Reading an antibody interface through its substitutions

Our starting design is an antibody Fv, a paired heavy-chain and light-chain variable domain, set against an archaeal DUF1805 domain-containing protein. Structures and effects on binding all come from computation, with no experiment behind them.

Target: MQIEMIGIQGKKALGVVIELGKAPIVLIRADLGFIMCGFLDISVANNIGETCAKVRGVASLDEILEKKVVEVSEEAMKLGVRQGMSGKEALLRMFR

Starting design: VH: QVQLVQSGAEVKKPGSSVKVSCKASGYTFTDYYIHWVRQAPGQGLEWIGWISPAVGATEYNEKFKGKATITADESTNTAYMELSSLRSEDTAVYYCAREDPEQFFDYWGQGTLVTVSS VL: DIQMTQSPSTLSASVGDRVTITCRSSQSAGDGNNNNWLEWYQQKPGKAPKLLIYKASNLASGVPARFSGSGSGTEFTLTISSLQPDDFATYYCFQLLDGQPTFGQGTKVEVK

The two are predicted to dock like this:
Amino acid sequence: MQIEMIGIQGKKALGVVIELGKAPIVLIRADLGFIMCGFLDISVANNIGETCAKVRGVASLDEILEKKVVEVSEEAMKLGVRQGMSGKEALLRMFR
Amino acid sequence: QVQLVQSGAEVKKPGSSVKVSCKASGYTFTDYYIHWVRQAPGQGLEWIGWISPAVGATEYNEKFKGKATITADESTNTAYMELSSLRSEDTAVYYCAREDPEQFFDYWGQGTLVTVSS
Amino acid sequence: DIQMTQSPSTLSASVGDRVTITCRSSQSAGDGNNNNWLEWYQQKPGKAPKLLIYKASNLASGVPARFSGSGSGTEFTLTISSLQPDDFATYYCFQLLDGQPTFGQGTKVEVK
Repeated sequence: MQIEMIGIQGKKALGVVIELGKAPIVLIRADLGFIMCGFLDISVANNIGETCAKVRGVASLDEILEKKVVEVSEEAMKLGVRQGMSGKEALLRMFR
Repeated sequence: QVQLVQSGAEVKKPGSSVKVSCKASGYTFTDYYIHWVRQAPGQGLEWIGWISPAVGATEYNEKFKGKATITADESTNTAYMELSSLRSEDTAVYYCAREDPEQFFDYWGQGTLVTVSS
Repeated sequence: DIQMTQSPSTLSASVGDRVTITCRSSQSAGDGNNNNWLEWYQQKPGKAPKLLIYKASNLASGVPARFSGSGSGTEFTLTISSLQPDDFATYYCFQLLDGQPTFGQGTKVEVK
């Protein structure tokens, strides 16, 4: 399990990697929301009002920042997060 | 009343630089991103990049990386765009625009004409 | 990258005419939640663009009801039901899906 603070353009986010059996859980939490690997269920997130976005095919914190967002929760759309952004671009919109 | 007021027209020589300002009023400056968009004479609109005034974070259209530098000053509610190594093809009107998450570019500056004479 | 193509490039019209402008995107502007992230802007000579339509069909505040937007996926339409003198301008479609804002080439509506 890895837990670290990630610096992005002068802001701090919490990065988490949890090893599972086949693929890790990879997540980065900013002030207002988080981006997560393909284990994230956006329909569940929308039902409880979470601010989040999904990036698939990632096994590390660097990959989640580099690869494209494939799904976005309704609350994250209100922050201007959109499908097709990099995880980094999406995360930058989630700071206070 | 939301307003974005840009600096006046500039005439520049090739190889020089220019810094265009965009002063915001009527809203909380740090709550909204500012984008820059250009329009060459007789041409359409082309996106340059954005800045988050609260964070200082930026992203650029790949075409403008190394050409444009976007900054913001919270103390004066002003965004800036600097264009370096000017060439005649940089002649255009440059707009700033505020990003609303729902409606996107809901307010625009009046535009700044930058003319680069060859 | 996304390519946005408007047609026609120029049209001549008279006051009272119904005007239709189309916009084709090389990639879908629709997301998985039935949103179409496509906008229409109006621009008059020497002035900044003005938002008319957002999310394909929603009228921006203060925009006259004669303007309407429709379409989904890759093809969108701006309609002016009865052209007024104030409507002679250039119109741009605009897409913001995939993280990079992209404008169409524009359609100039001019007096006949």

How does it sit? Numbering sequentially along each chain, heavy-chain Glu99 forms salt bridges with the target's Arg82 and Arg93. Heavy-chain Tyr33 lies against Arg93, while heavy-chain Phe104 and light-chain Leu96 flank Arg82. The heavy-chain CDR-H2 loop reaches the target's Gln9, Lys11 and Leu92. On the other side, light-chain Trp37 meets the target's Met77, and light-chain Asp98 pairs with its Lys68.

Is it true that changing light-chain Leu96 to Glu would leave binding unaffected? No, predicted binding drops sharply. This CDR-L3 leucine rests against the target's Arg82 and hydrogen-bonds to it through its backbone. Glutamate might seem a natural partner for arginine, yet the mutant has no reliable docked position. The site probably prefers a nonpolar surface to another charge near heavy-chain Glu99.

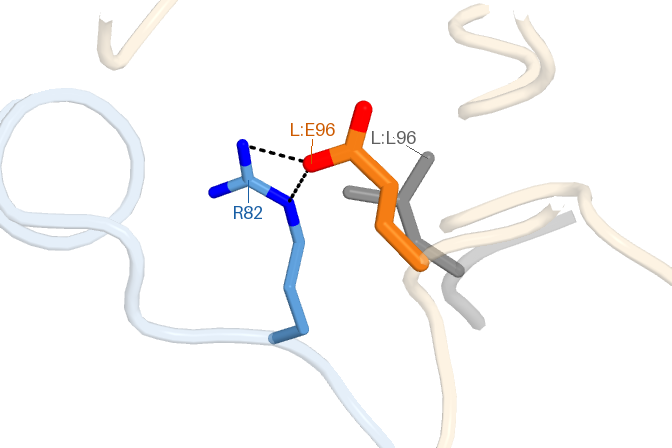
Light-chain Leu96 to Glu beside the target's Arg82, with the old side chain gray, the new one orange and target residues blue. Each close-up shows one of several predicted models, with close polar atoms joined by dashes; some don't hold up in repeat predictions, and the text doesn't count them.

Does changing light-chain Leu97 to Thr sacrifice binding strength? Yes, predicted strength falls. The leucine, also in CDR-L3, only grazes the target's Gln83, and with threonine the model cannot place the antibody with confidence. So faint a contact hardly explains the loss, though a β-branched residue might disturb the loop.

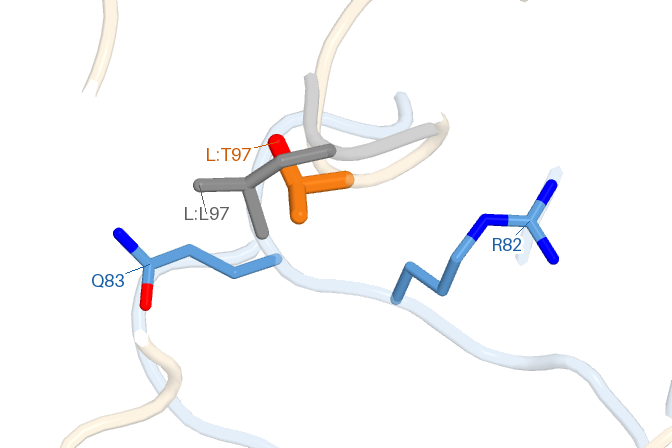
Light-chain Leu97 to Thr, laid onto the earlier pose, with the target's Arg82 and Gln83.

Could changing heavy-chain Tyr33 to Asp cost the binder some of its grip? Yes, the predicted grip loosens greatly. The CDR-H1 tyrosine lies against the target's Arg93, and no convincing complex emerges with aspartate. An aromatic ring offers arginine a broad face, which a short carboxylate presumably cannot replace despite its complementary charge.

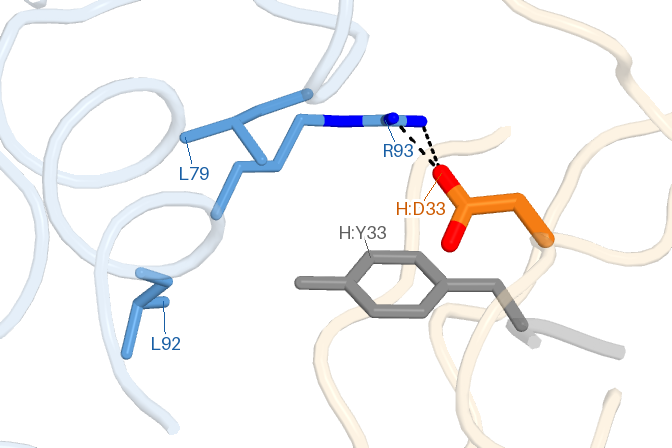
Heavy-chain Tyr33 to Asp, with the target's Leu79, Leu92 and Arg93.

Would changing light-chain Gly99 to Glu be a gain or a loss? A large predicted loss. This CDR-L3 glycine just brushes the target's Gly84 and Met85, and glutamate leaves the binding arrangement uncertain. There may be no room for a side chain, or the loop may need glycine's backbone freedom.

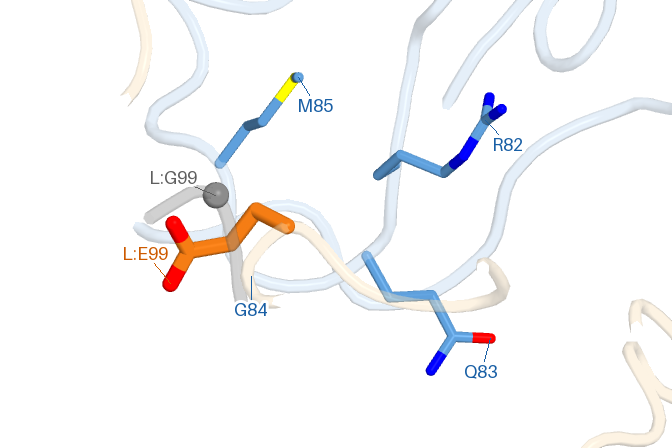
Light-chain Gly99 to Glu, with the target's Arg82, Gln83, Gly84 and Met85.

What becomes of binding when heavy-chain Glu99 changes to Gln? It is predicted to be severely impaired. Glutamine keeps nearly the same shape but lacks the charge that pairs this CDR-H3 residue with the target's Arg82 and Arg93. The mutant finds no dependable pose, which suggests that the charge itself anchors the complex.

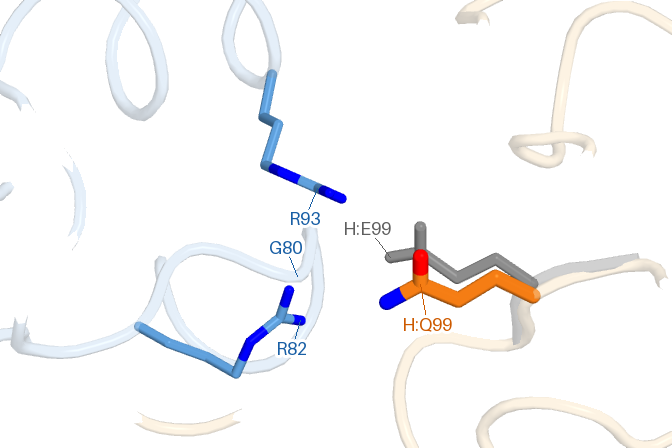
Heavy-chain Glu99 to Gln, laid onto the earlier pose, with the target's Gly80, Arg82 and Arg93.

Would changing heavy-chain Ala57 to Val hurt the grip? No, it is predicted to improve it. Alanine in CDR-H2 touches the target's Leu92. Valine keeps that contact and also reaches the target's Gln9 and Lys11, so its extra methyl groups probably fill spare room between them. We carry it forward in the best design so far.

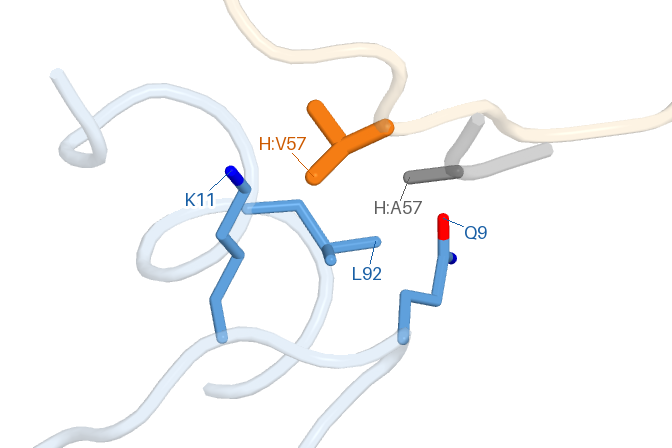
Heavy-chain Ala57 to Val, with the target's Gln9, Lys11 and Leu92.

Is it true that changing light-chain Gly32 to Ser would make no difference? No, predicted binding rises. Glycine in CDR-L1 scarcely meets the target's Gln83, whereas serine hydrogen-bonds to it through both backbone and side chain. A small hydroxyl-bearing residue seems well matched to that polar amide. Serine joins the best design so far.

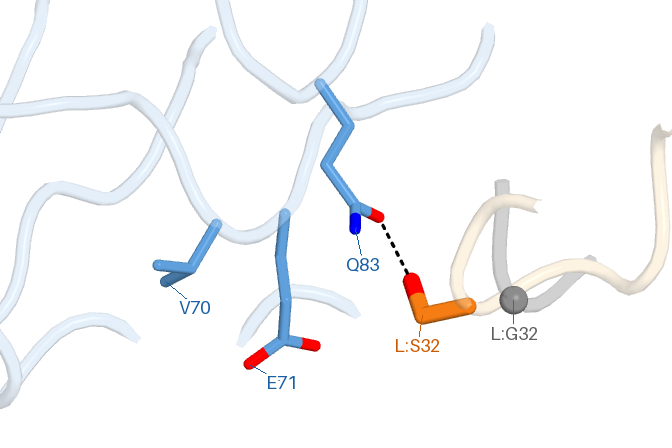
Light-chain Gly32 to Ser, with the target's Val70, Glu71 and Gln83.

Does combining heavy-chain Tyr33 to Leu with light-chain Trp37 to Pro, Leu96 to Val and Asp98 to Tyr sacrifice strength? Yes, a great deal of predicted strength goes, and no trustworthy pose remains. In the best design so far, Tyr33 covers the target's Arg93 and hydrogen-bonds to its Leu79 backbone. Trp37 now joins Leu96 against the target's Arg82, and Asp98 engages the target's Lys68, Gln83 and Gly84. Both arginine sites are disturbed at once, and we cannot blame any single substitution.

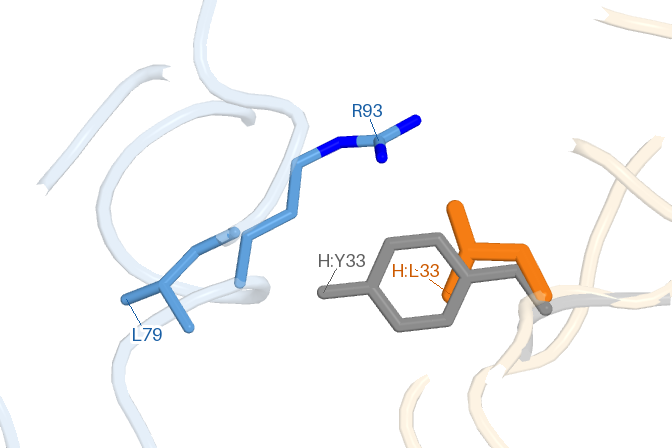
Heavy-chain Tyr33 to Leu, laid onto the earlier pose, with the target's Leu79 and Arg93.

Could changing heavy-chain Phe104 to Glu cost some grip? Yes, the computed grip loosens. The CDR-H3 phenylalanine leans on the target's Arg82, and glutamate trades that contact for a salt bridge. The new ion pair apparently does not repay the loss of the ring and the cost of stripping water from a carboxylate.

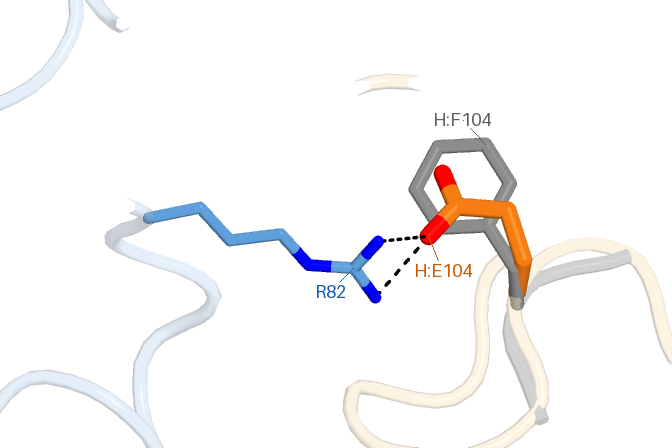
Heavy-chain Phe104 to Glu beside the target's Arg82.

Would heavy-chain Val55 to Ile, together with light-chain Leu97 to Phe, Asp98 to Asn and Gly99 to Lys, be a gain or a loss? A heavy predicted loss. Val55 in CDR-H2 nestles against the target's Lys11, Phe95 and Arg96, while the light-chain trio runs along the target's Gln83 to Met85, with Asp98 also reaching Lys68. The mutant cannot be docked confidently. Replacing Gly99 is suspect, given the glutamate result there, but the substitutions are not separated.

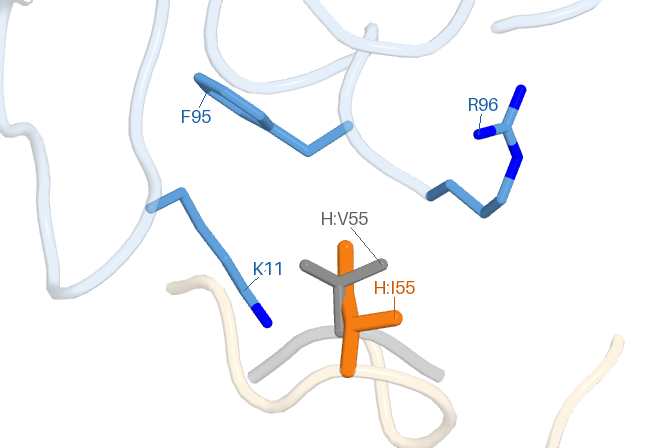
Heavy-chain Val55 to Ile, with the target's Lys11, Phe95 and Arg96.

How does binding fare when light-chain Asp98 changes to Leu? It is predicted to be impaired. Leucine still touches the target's Gly84 but loses the salt bridge to Lys68 and the backbone hydrogen bond with Gln83. Light-chain Ser32 also loses its side-chain bond to that glutamine, and heavy-chain Val57 leaves the target's Gln9. Heavy-chain Tyr33 gains a bond to the target's Arg93 backbone, apparently too little to offset the frayed polar network.

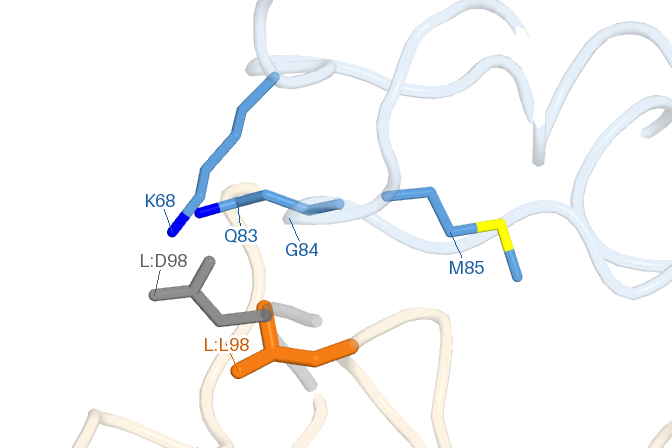
Light-chain Asp98 to Leu, with the target's Lys68, Gln83, Gly84 and Met85.

Would changing heavy-chain Trp50 to Thr hurt the grip? Yes, it is expected to weaken binding. This CDR-H2 tryptophan spans the target's Leu92 and Arg93, neighbours on a helix. Threonine makes no lasting contact, and heavy-chain Tyr33 loses its bond to the target's Leu79. The large ring probably both covers the helix and steadies the nearby tyrosine.

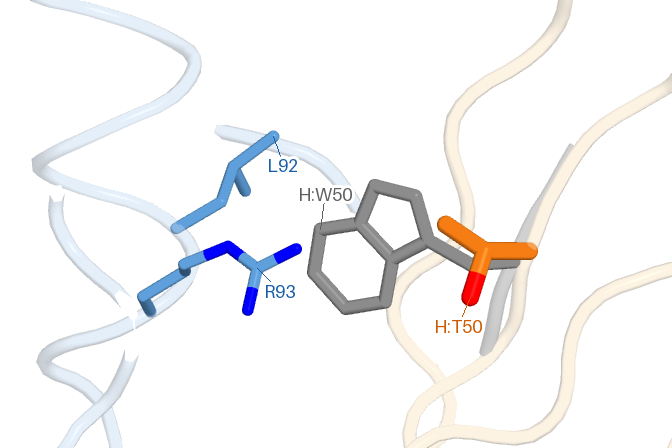
Heavy-chain Trp50 to Thr, with the target's Leu92 and Arg93.

Is it true that changing heavy-chain Glu99 to Arg would leave binding as it is? No, predicted binding plunges, with no credible pose. The acid that paired with the target's Arg82 and Arg93 becomes a bulky positive group likely to repel them. Since neutral glutamine also fares badly, the simplest inference is that this position needs negative charge.

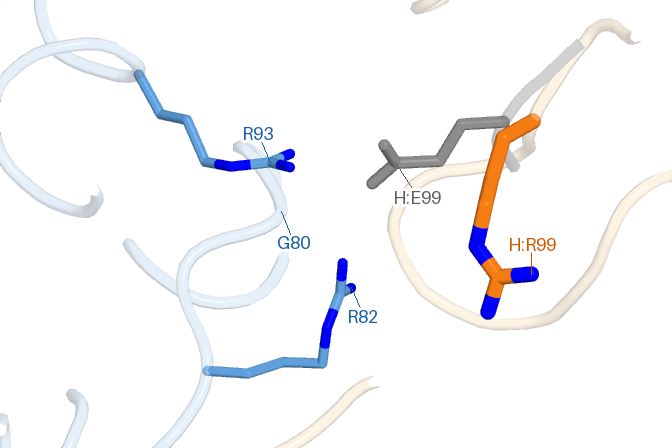
Heavy-chain Glu99 to Arg, laid onto the earlier pose, with the target's Gly80, Arg82 and Arg93.

Does changing heavy-chain Tyr33 to Gly sacrifice strength? Yes, modelled strength declines. Glycine keeps neither the contact with the target's Arg93 nor the hydrogen bond to its Leu79 backbone, and gains nothing steady in return. Because ring and hydroxyl disappear together, this mutant alone cannot tell us which matters.

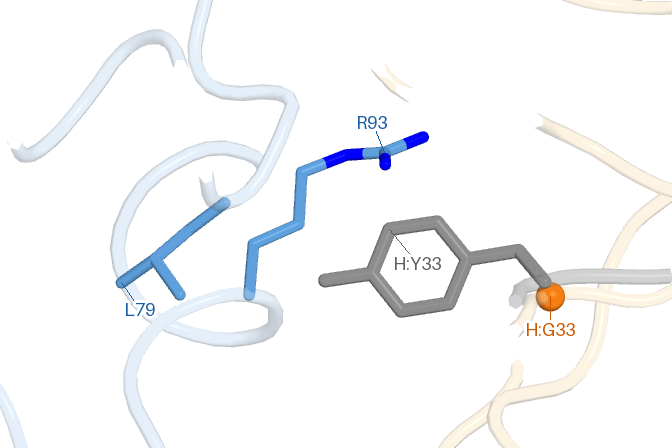
Heavy-chain Tyr33 to Gly, with the target's Leu79 and Arg93.

Could changing light-chain Gly30 to Glu cost any grip? No, the predicted grip stays about as before. Either residue only skims the target's Gln83, so this CDR-L1 position probably leaves a side chain free to face water. We keep the glycine.

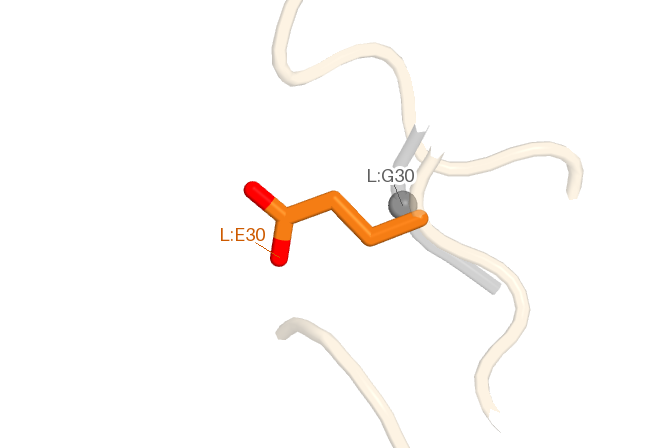
Light-chain Gly30 to Glu, with no target residue close enough to be drawn.

Would changing heavy-chain Tyr33 to Phe be a gain or a loss? A predicted gain. Phenylalanine stays against the target's Arg93, although the bond to its Leu79 backbone goes and heavy-chain Trp50 slips off Arg93. Set beside aspartate and glycine, this suggests that the ring is what counts. The contacts do not explain the improvement, though burying the hydroxyl may have cost more than its bond returned. Phenylalanine enters the best design so far.

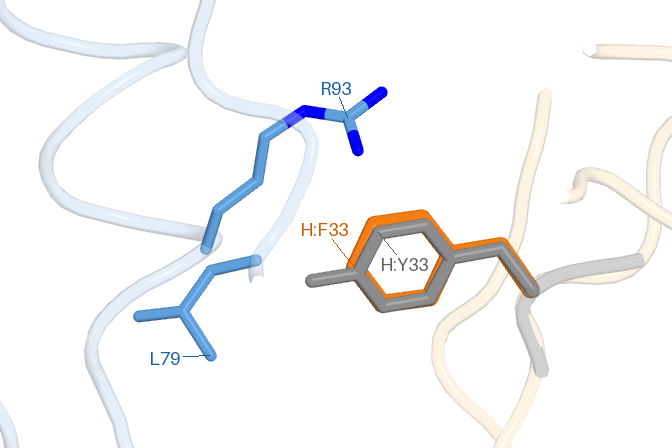
Heavy-chain Tyr33 to Phe, with the target's Leu79 and Arg93.

What happens to binding when heavy-chain Val57 changes to Pro? It is predicted to suffer badly. Proline touches the target's Gln9 and Leu92, just as valine does at this stage, but heavy-chain Val55 loses the target's Phe95 and Arg96. New contacts elsewhere, including a salt bridge from heavy-chain Glu59 to the target's Lys88, do not compensate. Proline's constrained backbone may reshape CDR-H2 and shift the fit.

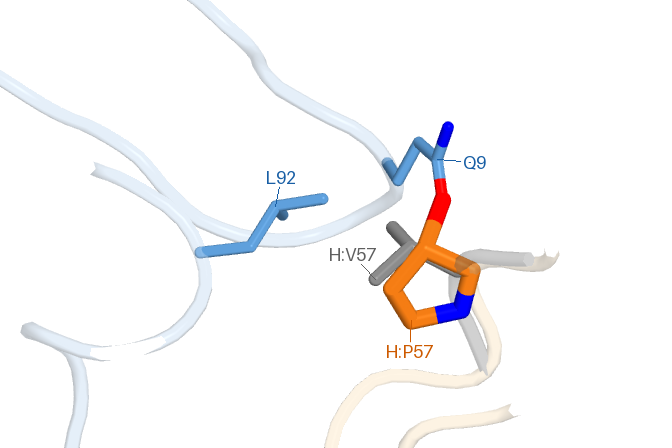
Heavy-chain Val57 to Pro, with the old binder laid onto the new pose, beside the target's Gln9 and Leu92.

Would heavy-chain Ser52 to Met and Val55 to Asn, together with light-chain Ala29 to Leu and Leu97 to Phe, hurt the grip? No, predicted binding improves, and we keep them all. Like valine, Asn55 touches the target's Lys11 and Arg96, but it also hydrogen-bonds through its backbone to Lys11 and through its amide to the target's Phe95 backbone. Phe97 lies on the target's Gln83 and Gly84, where leucine had ceased to make steady contact. The other two positions have no consistent target contact before or after.

Elsewhere, heavy-chain Trp50 returns to the target's Arg93, and the backbones of light-chain Leu96 and Asp98 gain bonds to the target's Arg82. Asp98 gives up the target's Lys68, and heavy-chain Val57 leaves its Gln9. The credit belongs to the whole set, especially as Phe97 also appeared in a mutant that fared badly.

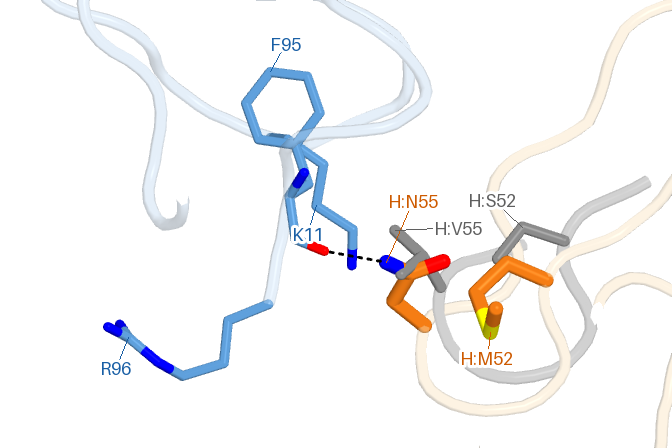
Heavy-chain Val55 to Asn and Ser52 to Met, with the target's Lys11, Phe95 and Arg96.

That mutant is the best design overall, with a confidently modelled interface and far better predicted binding than the start. It carries heavy-chain Phe33, Met52, Asn55 and Val57, and light-chain Leu29, Ser32 and Phe97.

Final design: VH: QVQLVQSGAEVKKPGSSVKVSCKASGYTFTDYFIHWVRQAPGQGLEWIGWIMPANGVTEYNEKFKGKATITADESTNTAYMELSSLRSEDTAVYYCAREDPEQFFDYWGQGTLVTVSS VL: DIQMTQSPSTLSASVGDRVTITCRSSQSLGDSNNNNWLEWYQQKPGKAPKLLIYKASNLASGVPARFSGSGSGTEFTLTISSLQPDDFATYYCFQLFDGQPTFGQGTKVEVK

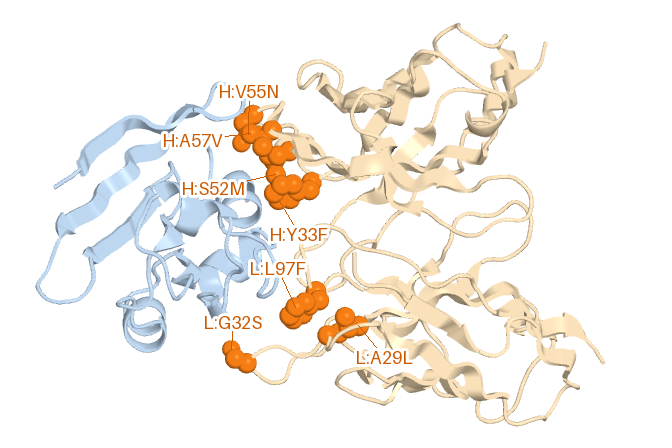
The whole final complex, with the target pale blue, the binder pale orange and side chains that differ from the start as orange spheres.

What, then, does this target want? Around its Arg82 and Arg93, the predictions favor one well-placed acid with aromatic and nonpolar neighbours. Heavy-chain Glu99 supplies the charge, pairing with Arg93 in the final model. Heavy-chain Phe33 and Trp50 cover that arginine, light-chain Leu96 lies against Arg82, and heavy-chain position 104 does better as phenylalanine than as glutamate.

Near the target's Lys11 and Leu92, they favor a compact nonpolar valine at heavy-chain position 57. Along the target's Gln83 loop, they favor polar residues at light-chain Ser32 and Asp98, with glycine kept at light-chain position 99. Heavy-chain Asn55 and light-chain Phe97 are supported only as part of a combination.

The predictions argue against neutralising or reversing heavy-chain Glu99, removing the rings at heavy-chain positions 33 and 50, putting proline at heavy-chain 57, or threonine at light-chain 97. They also discourage swapping the packing residues around the target's arginines for acids, however inviting the opposite charges look.